# Reading a nanobody interface through its substitutions

The target is indolepyruvate oxidoreductase from Candidatus Nealsonbacteria, possibly a single domain of it.

Target sequence: MSAGEFVLYWRKNKINNMAKSFNIITSGTGGQGLITLLQIIAEAALLEGFDVKTSELHGLSQRGGSVETHIRFGNKVYSPLVSLGSADLILSLEISEALKMLFYASPKTVFVINKNLISYPGGFEEKKLIQKIKNFGKGSKYIIPASEICQKELGKEVVSGIYLLSYAVHKNLIPLKPKSILKAVSKVVPEKYLDLNKKAFELAKK

Starting nanobody, numbered sequentially: QVQLVETGGGLVQPGGSLRLSCTASGFTIKDYIMTWYRQAPGKQRELVAVISPSGTRTNYTDSVRGRFTISRDNTKNMVYLQMNSLKPEDTAVYYCNVLTGDSWGQGTQVTVSS

The two are predicted to dock like this:
């Protein structure tokens, strides 16, 4: 079963899986808009009538600025934290931060990763980090140059999170409707930046 | 400078146990996510287990879950892999590393003969 087929199956059978939630981990560094991304996903899930719980964790590694968020939604969610090995989707804005989320990954976990590596002293080769992610499990790995695309097409790489979320939703990797995500963007994003974020959302459709 | 030395490998019968040790020098592991990898002949190196800096979070590849246990002792600068219920398919050279690391030690050979 492909990742897209699983998401469609999950939506069809959510009553039969009442105790099971859809579990998302997002990751990256400070300033990449991970909290805004969490808010948009949570709001979209609420708009679709799901119970939702979220959590934020900061500073999990020696490299300061690491951010990890947990988003769980379903018919009833009892805990804000994704259990170890139970993530359905890992959505990351930075390659090394994606690799750090392997604690939450199962063999079936889907990865949607912005092809972005923020260098620091003693930094690691991008190609080798990507290979480590690709070698984990059998779940699909989508490594997308969202920052590069957003910079080139819109002049603003800061909307790469919205681009990546739109990519995932339109690929049926998250059981949320594109319309709900777009409504959530309108509710969460300040009016000044709304047009830019909507453009990023539409750009990811191809 | 940075070194990782793996020990504790050997020849063992199916169903047996081994405890691997990894001694780190040239840096302190306390702030790093540590891993065990393995490489069977002719295959790519694969992640086996991962442990958080504090030791409170772990994960494993499916083929070893429930049989292997990763642990660490930050005061001794060491990482361990307890391997129980060993199978012939566990035969490999085992390596420890920092999760993002690309410098490898010699590894320690584990051979499980059927």
């Amino acid at each position: 079963m492909s990742a897209g087929e699983f998401v469609l199956y999950w939506r069809k059978n959510k009553i039969n899986n009442m105790a099971k939630s859809f579990n998302i981990i997002t990751s990256g560094t400070g300033g990449q808009g991970l909290i805004t991304l969490l808010q948009i996903i949570a709001e979209a899930a609420l708009l679709e009538g799901f119970d939702v719980k979220t959590s934020e964790l900061h500073g999990l590694s020696q490299r300061g600025g690491s951010v990890e968020t947990h988003i769980r939604f379903g018919n009833k969610v009892y805990s804000p934290l994704v259990s170890l090995g139970s993530a359905d989707l890992i959505l990351s804005l930075e390659i090394s931060e994606a690799l750090k989320m392997l604690f939450y990954a199962s063999p079936k976990t889907v990865f949607v990763i912005n092809k972005n590596l923020i260098s620091y002293p003693g930094g690691f080769e991008e190609k080798k980090l990507i290979q480590k992610i690709k070698n984990f499990g059998k779940g699909s790995k989508y490594i997308i140059p969202a920052s590069e695309i957003c910079q080139k097409e819109l002049g603003k790489e800061v909307v790469s999170g919205i681009y990546l979320l739109s990519y995932a939703v339109h690929k049926n990797l998250i059981p949320l409707k594109p319309k709900s995500i777009l409504k959530a963007v309108s509710k969460v994003v300040p009016e000044k930046y709304l047009d830019l974020n909507k453009k990023a959302f539409e750009l990811a459709k191809k | 400078q940075v070194q990782l030395v793996e020990t504790g490998g050997g020849l063992v019968q199916p169903g047996g146990s081994l405890r691997l040790s990894c001694t780190a020098s040239g840096f302190t592991i306390k702030d790093y996510i540590m891993t065990w990898y393995r490489q069977a002949p002719g295959k790519q190196r694969e992640l086996v287990a991962v442990i958080s800096p504090s030791g409170t979070r772990t994960n494993y590849t499916d083929s070893v879950r429930g049989r292997f246990t990763i642990s660490r002792d930050n005061t001794k600068n060491m990482v361990y892999l307890q391997m129980n219920s060993l199978k012939p398919e566990d035969t490999a050279v085992y390596y420890c590393n920092v999760l993002t690391g690309d410098s490898w030690g010699q590894g320690t050979q584990v051979t499980v003969s059927s």

All structures and binding effects here are computed predictions, not measurements.

## V50→I, L99→Q and D102→L

What happens if we make these three substitutions? Predicted binding gets much weaker. In the starting binder, V50 (CDR2) rests against target F103. In CDR3, L99 meets the target's own L99, while D102 forms a salt bridge with target K128. Glutamine makes a greasy contact polar and leucine removes a charge, but the variant has no reliable pose, and blame cannot be assigned.

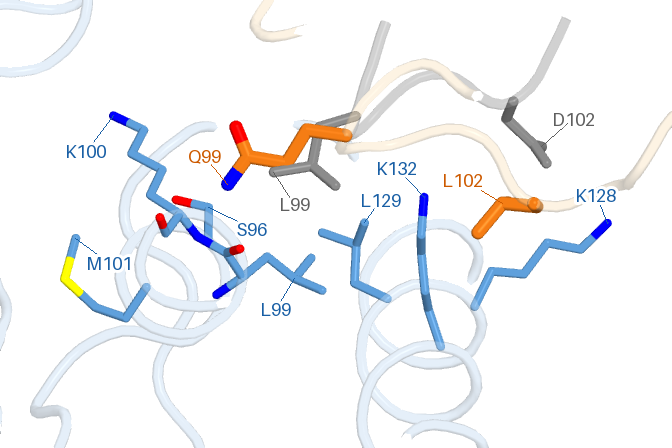
L99→Q and D102→L near target L99, K128 and K132, with old side chains gray, new ones orange and target residues blue. Only one of the repeated predictions is pictured each time, with dashes for its possible hydrogen bonds; only those that persist from model to model count as bonds in the text.

## L99→F

Does this substitution improve or worsen predicted binding? It worsens it greatly. Binder L99 packs against target L99, and its backbone hydrogen-bonds to target K132. Phenylalanine is also hydrophobic, yet no dependable pose emerges, suggesting that shape matters here.

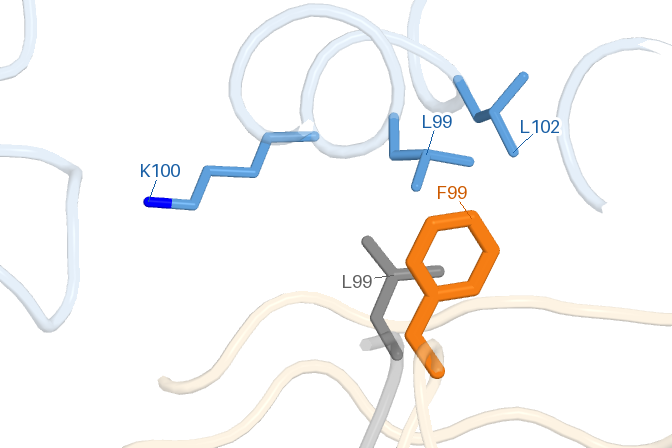
L99→F beside target L99, K100 and L102.

## R57→V

Assume R57→V is introduced in CDR2. Is binding predicted to drop? Yes, sharply. Arginine forms a salt bridge with target E68, hydrogen-bonds to Y104 and lies against L84 and F103. Short, uncharged valine cannot make those polar bonds, which may explain why the binder's placement becomes uncertain.

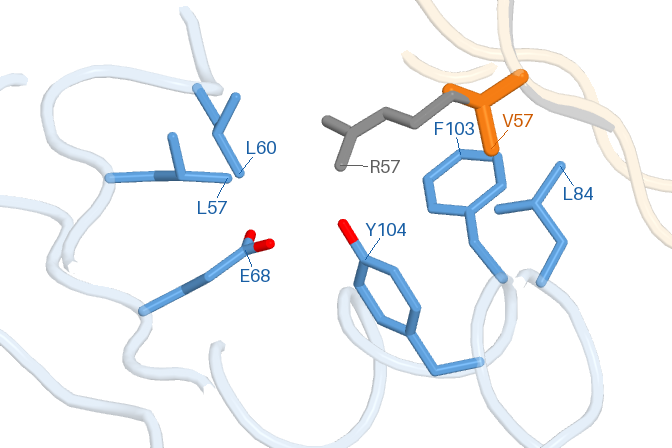
R57→V laid onto the earlier pose, near target E68, L84, F103 and Y104.

## I33→W

If this CDR1 substitution were the only difference, would predicted binding remain the same? No, it would fall steeply. Isoleucine nestles against target K100 and F103. The tryptophan variant finds no convincing pose, perhaps because its double ring needs more room.

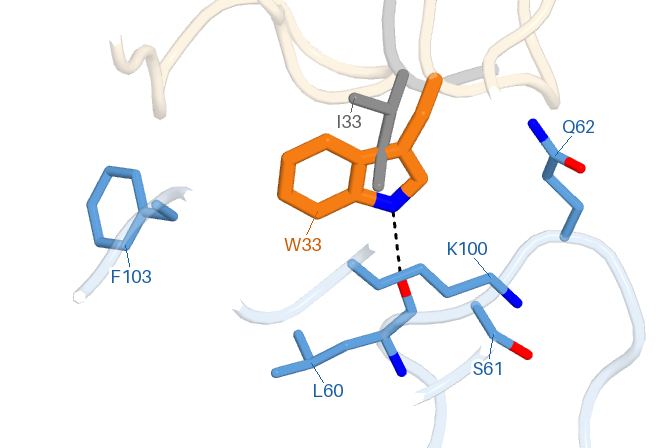
I33→W near target Q62, K100 and F103.

## S52→R

Does the S52→R variant hold the target more tightly? Seemingly not; its predicted grip loosens greatly. This small CDR2 serine sits against target F103. A long, charged arginine could crowd that contact, though the pose is too uncertain to tell.

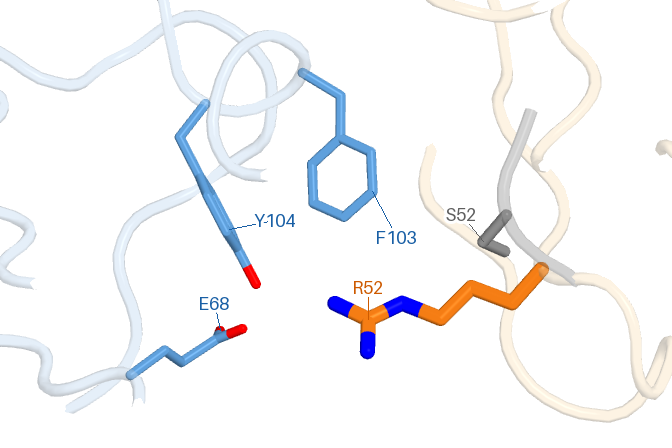
S52→R near target E68, F103 and Y104.

## Y32→I, V50→K and T100→L

Is this combination a gain or a loss? Seemingly a large loss in predicted binding. Binder Y32 (CDR1) hydrogen-bonds to target Q62, V50 touches F103, and T100 (CDR3) contacts F124 and L129. Isoleucine lacks tyrosine's hydroxyl, and lysine brings charge to a nonpolar contact. Either might hurt, but no clear pose forms and the three effects cannot be separated.

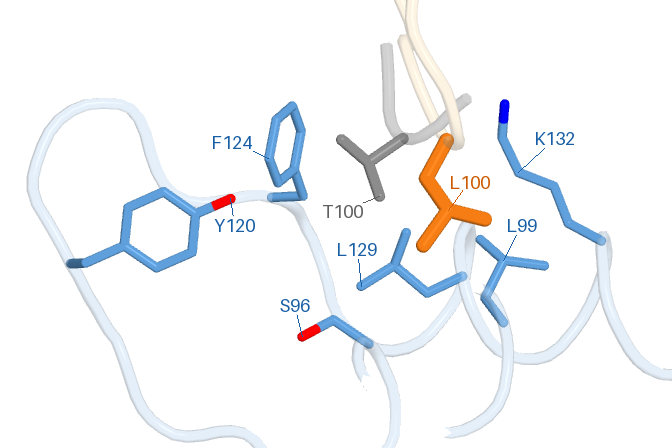
T100→L laid onto the earlier pose, near target L99, F124 and L129.

## T100→L

What happens with T100→L alone? Predicted binding improves. Where threonine met target F124 and L129, leucine packs against the helical residues S96 and L99. Its longer, nonpolar side chain probably suits this patch, even though binder framework residue Y37 loses its hydrogen bond to target K132. This design becomes the current lead, and suggests that the previous loss involved Y32→I, V50→K or both.

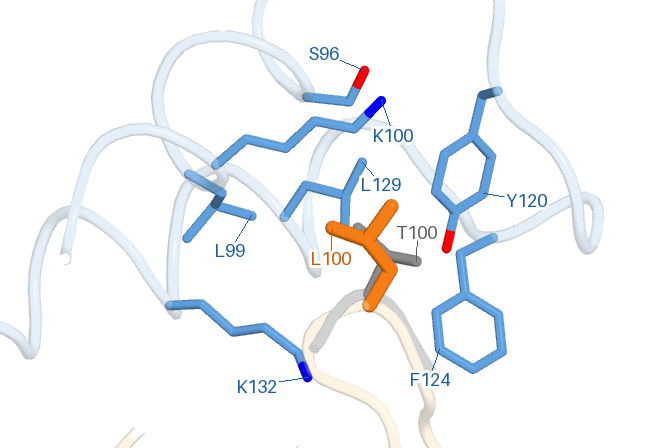
T100→L among target S96, L99, F124 and L129.

## T58→V, L100→F and D102→W

Do these substitutions improve or worsen the current lead? They make predicted binding far worse. The binder adopts a different pose, with F100 against target L102 instead of S96 and L99. Binder W102 lies against target F124, K128 and K132 but cannot keep aspartate's salt bridge. Position 58 in CDR2, which grazed target L84 and F103, now grazes only F103. The added rings may disturb the fit, although no substitution is isolated.

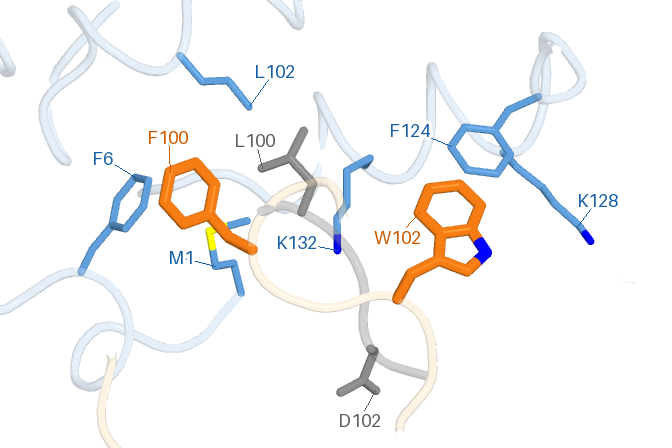
L100→F and D102→W near target L102, F124, K128 and K132, with the old binder laid onto the new pose.

## I33→F

Assume the current lead takes I33→F. Is binding predicted to drop? Yes, heavily. No trustworthy pose replaces the one in which isoleucine meets target K100 and F103. As with tryptophan, an aromatic ring may fit this space poorly.

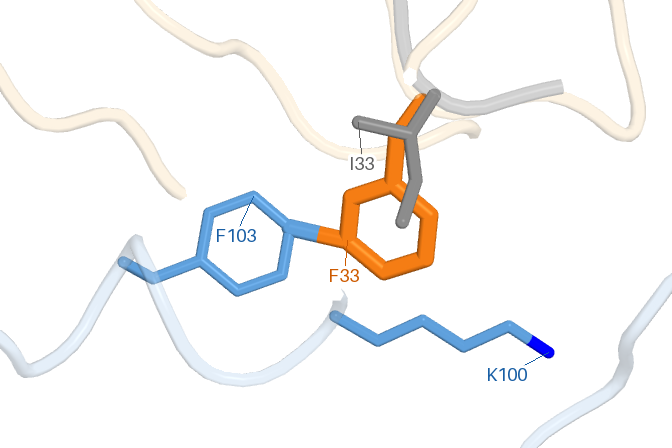
I33→F beside target K100 and F103.

## I33→R, L100→A and D102→N

With only these differences, would predicted binding remain the same? No, it would decrease greatly. Arginine puts a positive charge near target K100, alanine shortens the side chain that reached S96 and L99, and asparagine removes the charge paired with K128. Each is a plausible cause, and the unresolved pose cannot distinguish them.

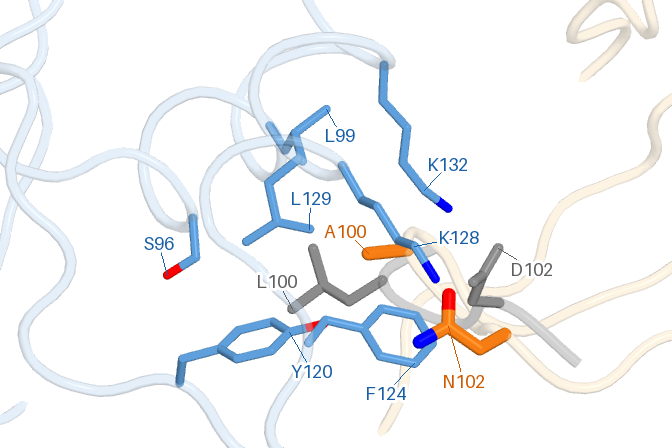
L100→A and D102→N laid onto the earlier pose, near target S96, L99 and K128.

## G101→S

Does this CDR3 variant hold on more tightly? Seemingly not; its predicted grip loosens. Glycine's backbone hydrogen-bonds to target K132, whereas serine only brushes F124 and K132. Adding a side chain restricts the backbone, which might alter how the loop sits.

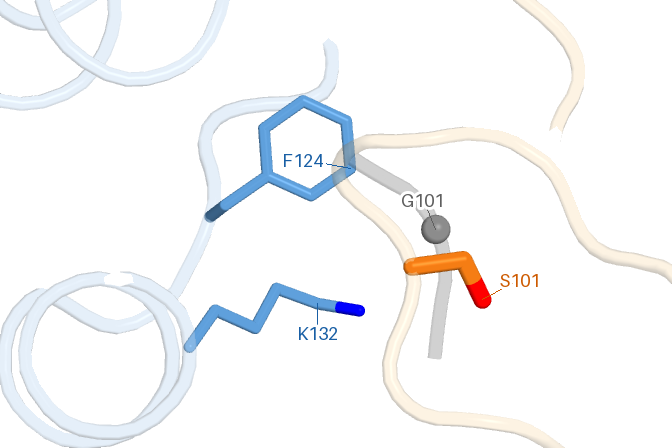
G101→S beside target F124 and K132.

## R57→F

Is R57→F a gain or a loss? Seemingly a severe loss in predicted binding, and the pose becomes unreliable. Phenylalanine offers bulk for target L84 and F103, but cannot reproduce arginine's bonds to E68 and Y104. Together with the valine result, this suggests that hydrophobic contact alone is insufficient.

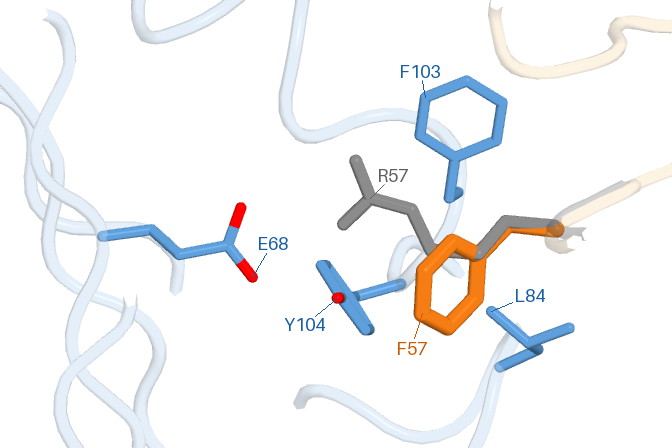
R57→F laid onto the earlier pose, near target E68, L84, F103 and Y104.

## T58→I

What happens if we go with T58→I? Predicted binding improves, and this design becomes the current lead, retaining L100. Isoleucine is greasier than threonine, but both only skim target L84 and F103, so the contacts do not explain the gain.

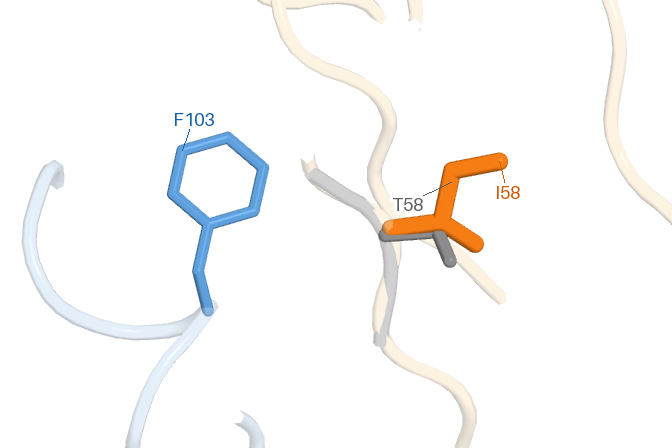
T58→I near target F103.

## G101→S with I58 in place

Does serine improve or worsen this lead? It worsens predicted binding. Here S101 keeps glycine's backbone hydrogen bond to target K132, so losing that bond cannot explain both serine results. Reduced loop flexibility remains only a possibility.

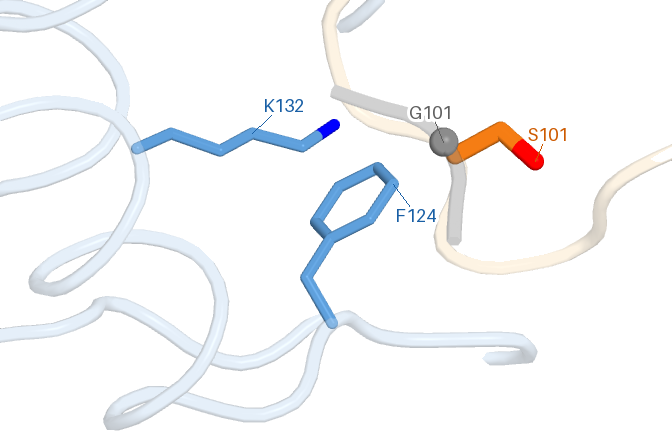
G101→S near target F124 and K132.

## D102→M

Assume D102→M is introduced. Is binding predicted to drop? Yes, substantially. Neutral methionine gives up the salt bridge with target K128 and leans on F124. The pose shifts: binder I33 leaves target K100, framework L47 leaves F136, and CDR2 residue N59 loses its hydrogen bond to the F103 backbone. The charge pair may help position the whole binder.

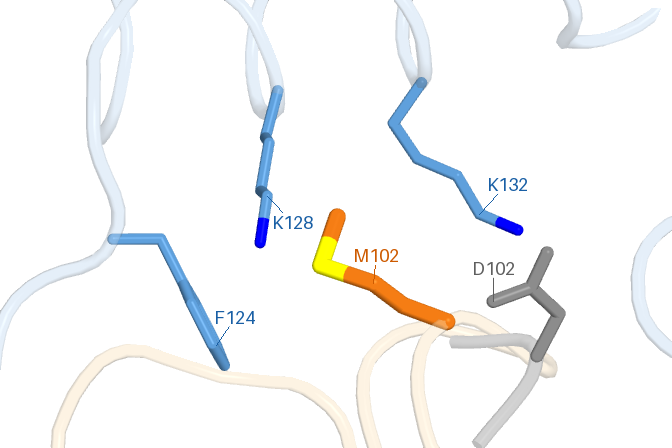
D102→M near target F124, K128 and K132, with the old binder laid onto the new pose.

## Y32→E, G55→A and G101→S

If these were the only differences from the current lead, would predicted binding remain the same? No, it would increase, and all three are kept. Binder E32 gives up tyrosine's hydrogen bond to target Q62 and has no lasting contact. Neither glycine nor alanine at CDR2 position 55 consistently touches the target, and S101 preserves the backbone bond to K132.

Elsewhere in CDR3, N97 and the V98 backbone gain hydrogen bonds to target K132, while L100 gains contact with K100. The loop may be better seated, but no single substitution earns the credit. Serine, unfavorable alone, is evidently tolerated in this company.

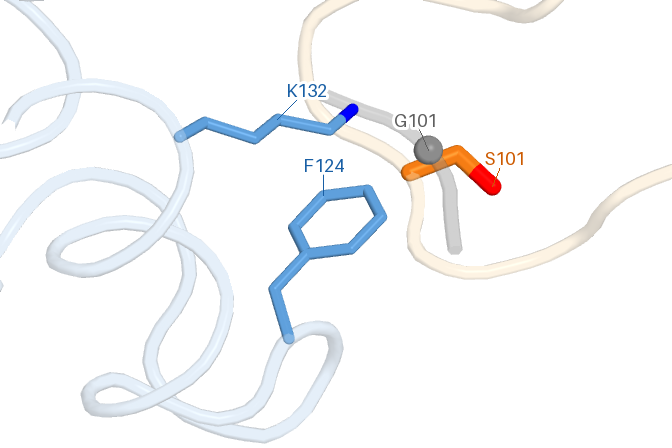
G101→S shown with target F124 and K132.

## What the target wants from a binder

The best design carries Y32→E, G55→A, T58→I, T100→L and G101→S. It is predicted to bind far better than the starting nanobody, with a confidently modelled interface.

Final sequence: QVQLVETGGGLVQPGGSLRLSCTASGFTIKDEIMTWYRQAPGKQRELVAVISPSATRINYTDSVRGRFTISRDNTKNMVYLQMNSLKPEDTAVYYCNVLLSDSWGQGTQVTVSS

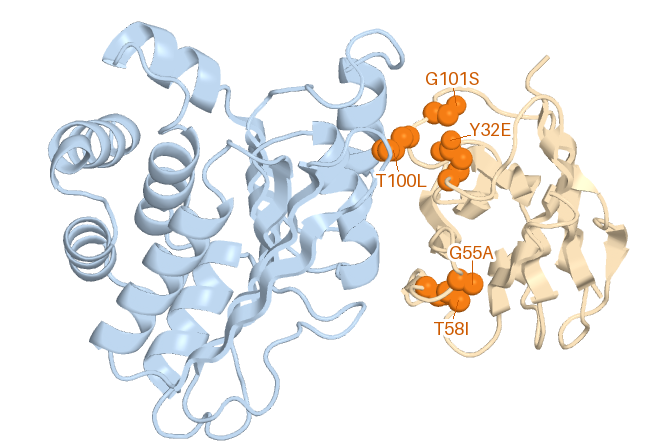
The final complex, with the target pale blue, the binder pale orange and side chains that differ from the start as orange spheres.

The predictions favor compact side chains around target F103, supplied by binder I33, V50 and S52. Beside them, binder R57 provides reach and positive charge for target E68 and a hydrogen bond to Y104, while N59 bonds to the backbone of target L102, F103 and A105. Isoleucine is preferred to threonine at binder position 58, for unclear reasons.

In CDR3, they favor leucines at 99 and 100 against target L99 and its neighbors, and aspartate at 102 for target K128, despite the like charge of target E125 nearby. Target K132 takes hydrogen bonds from binder N97 and the backbones of V98, L99 and S101. Framework residues L47, D62 and W104 add packing against target F136, P107 and K132, respectively.

The predictions argue against aromatic rings at binder positions 33 and 99, arginine at 52, hydrophobic replacements for R57 or D102, and serine at 101 as a lone substitution.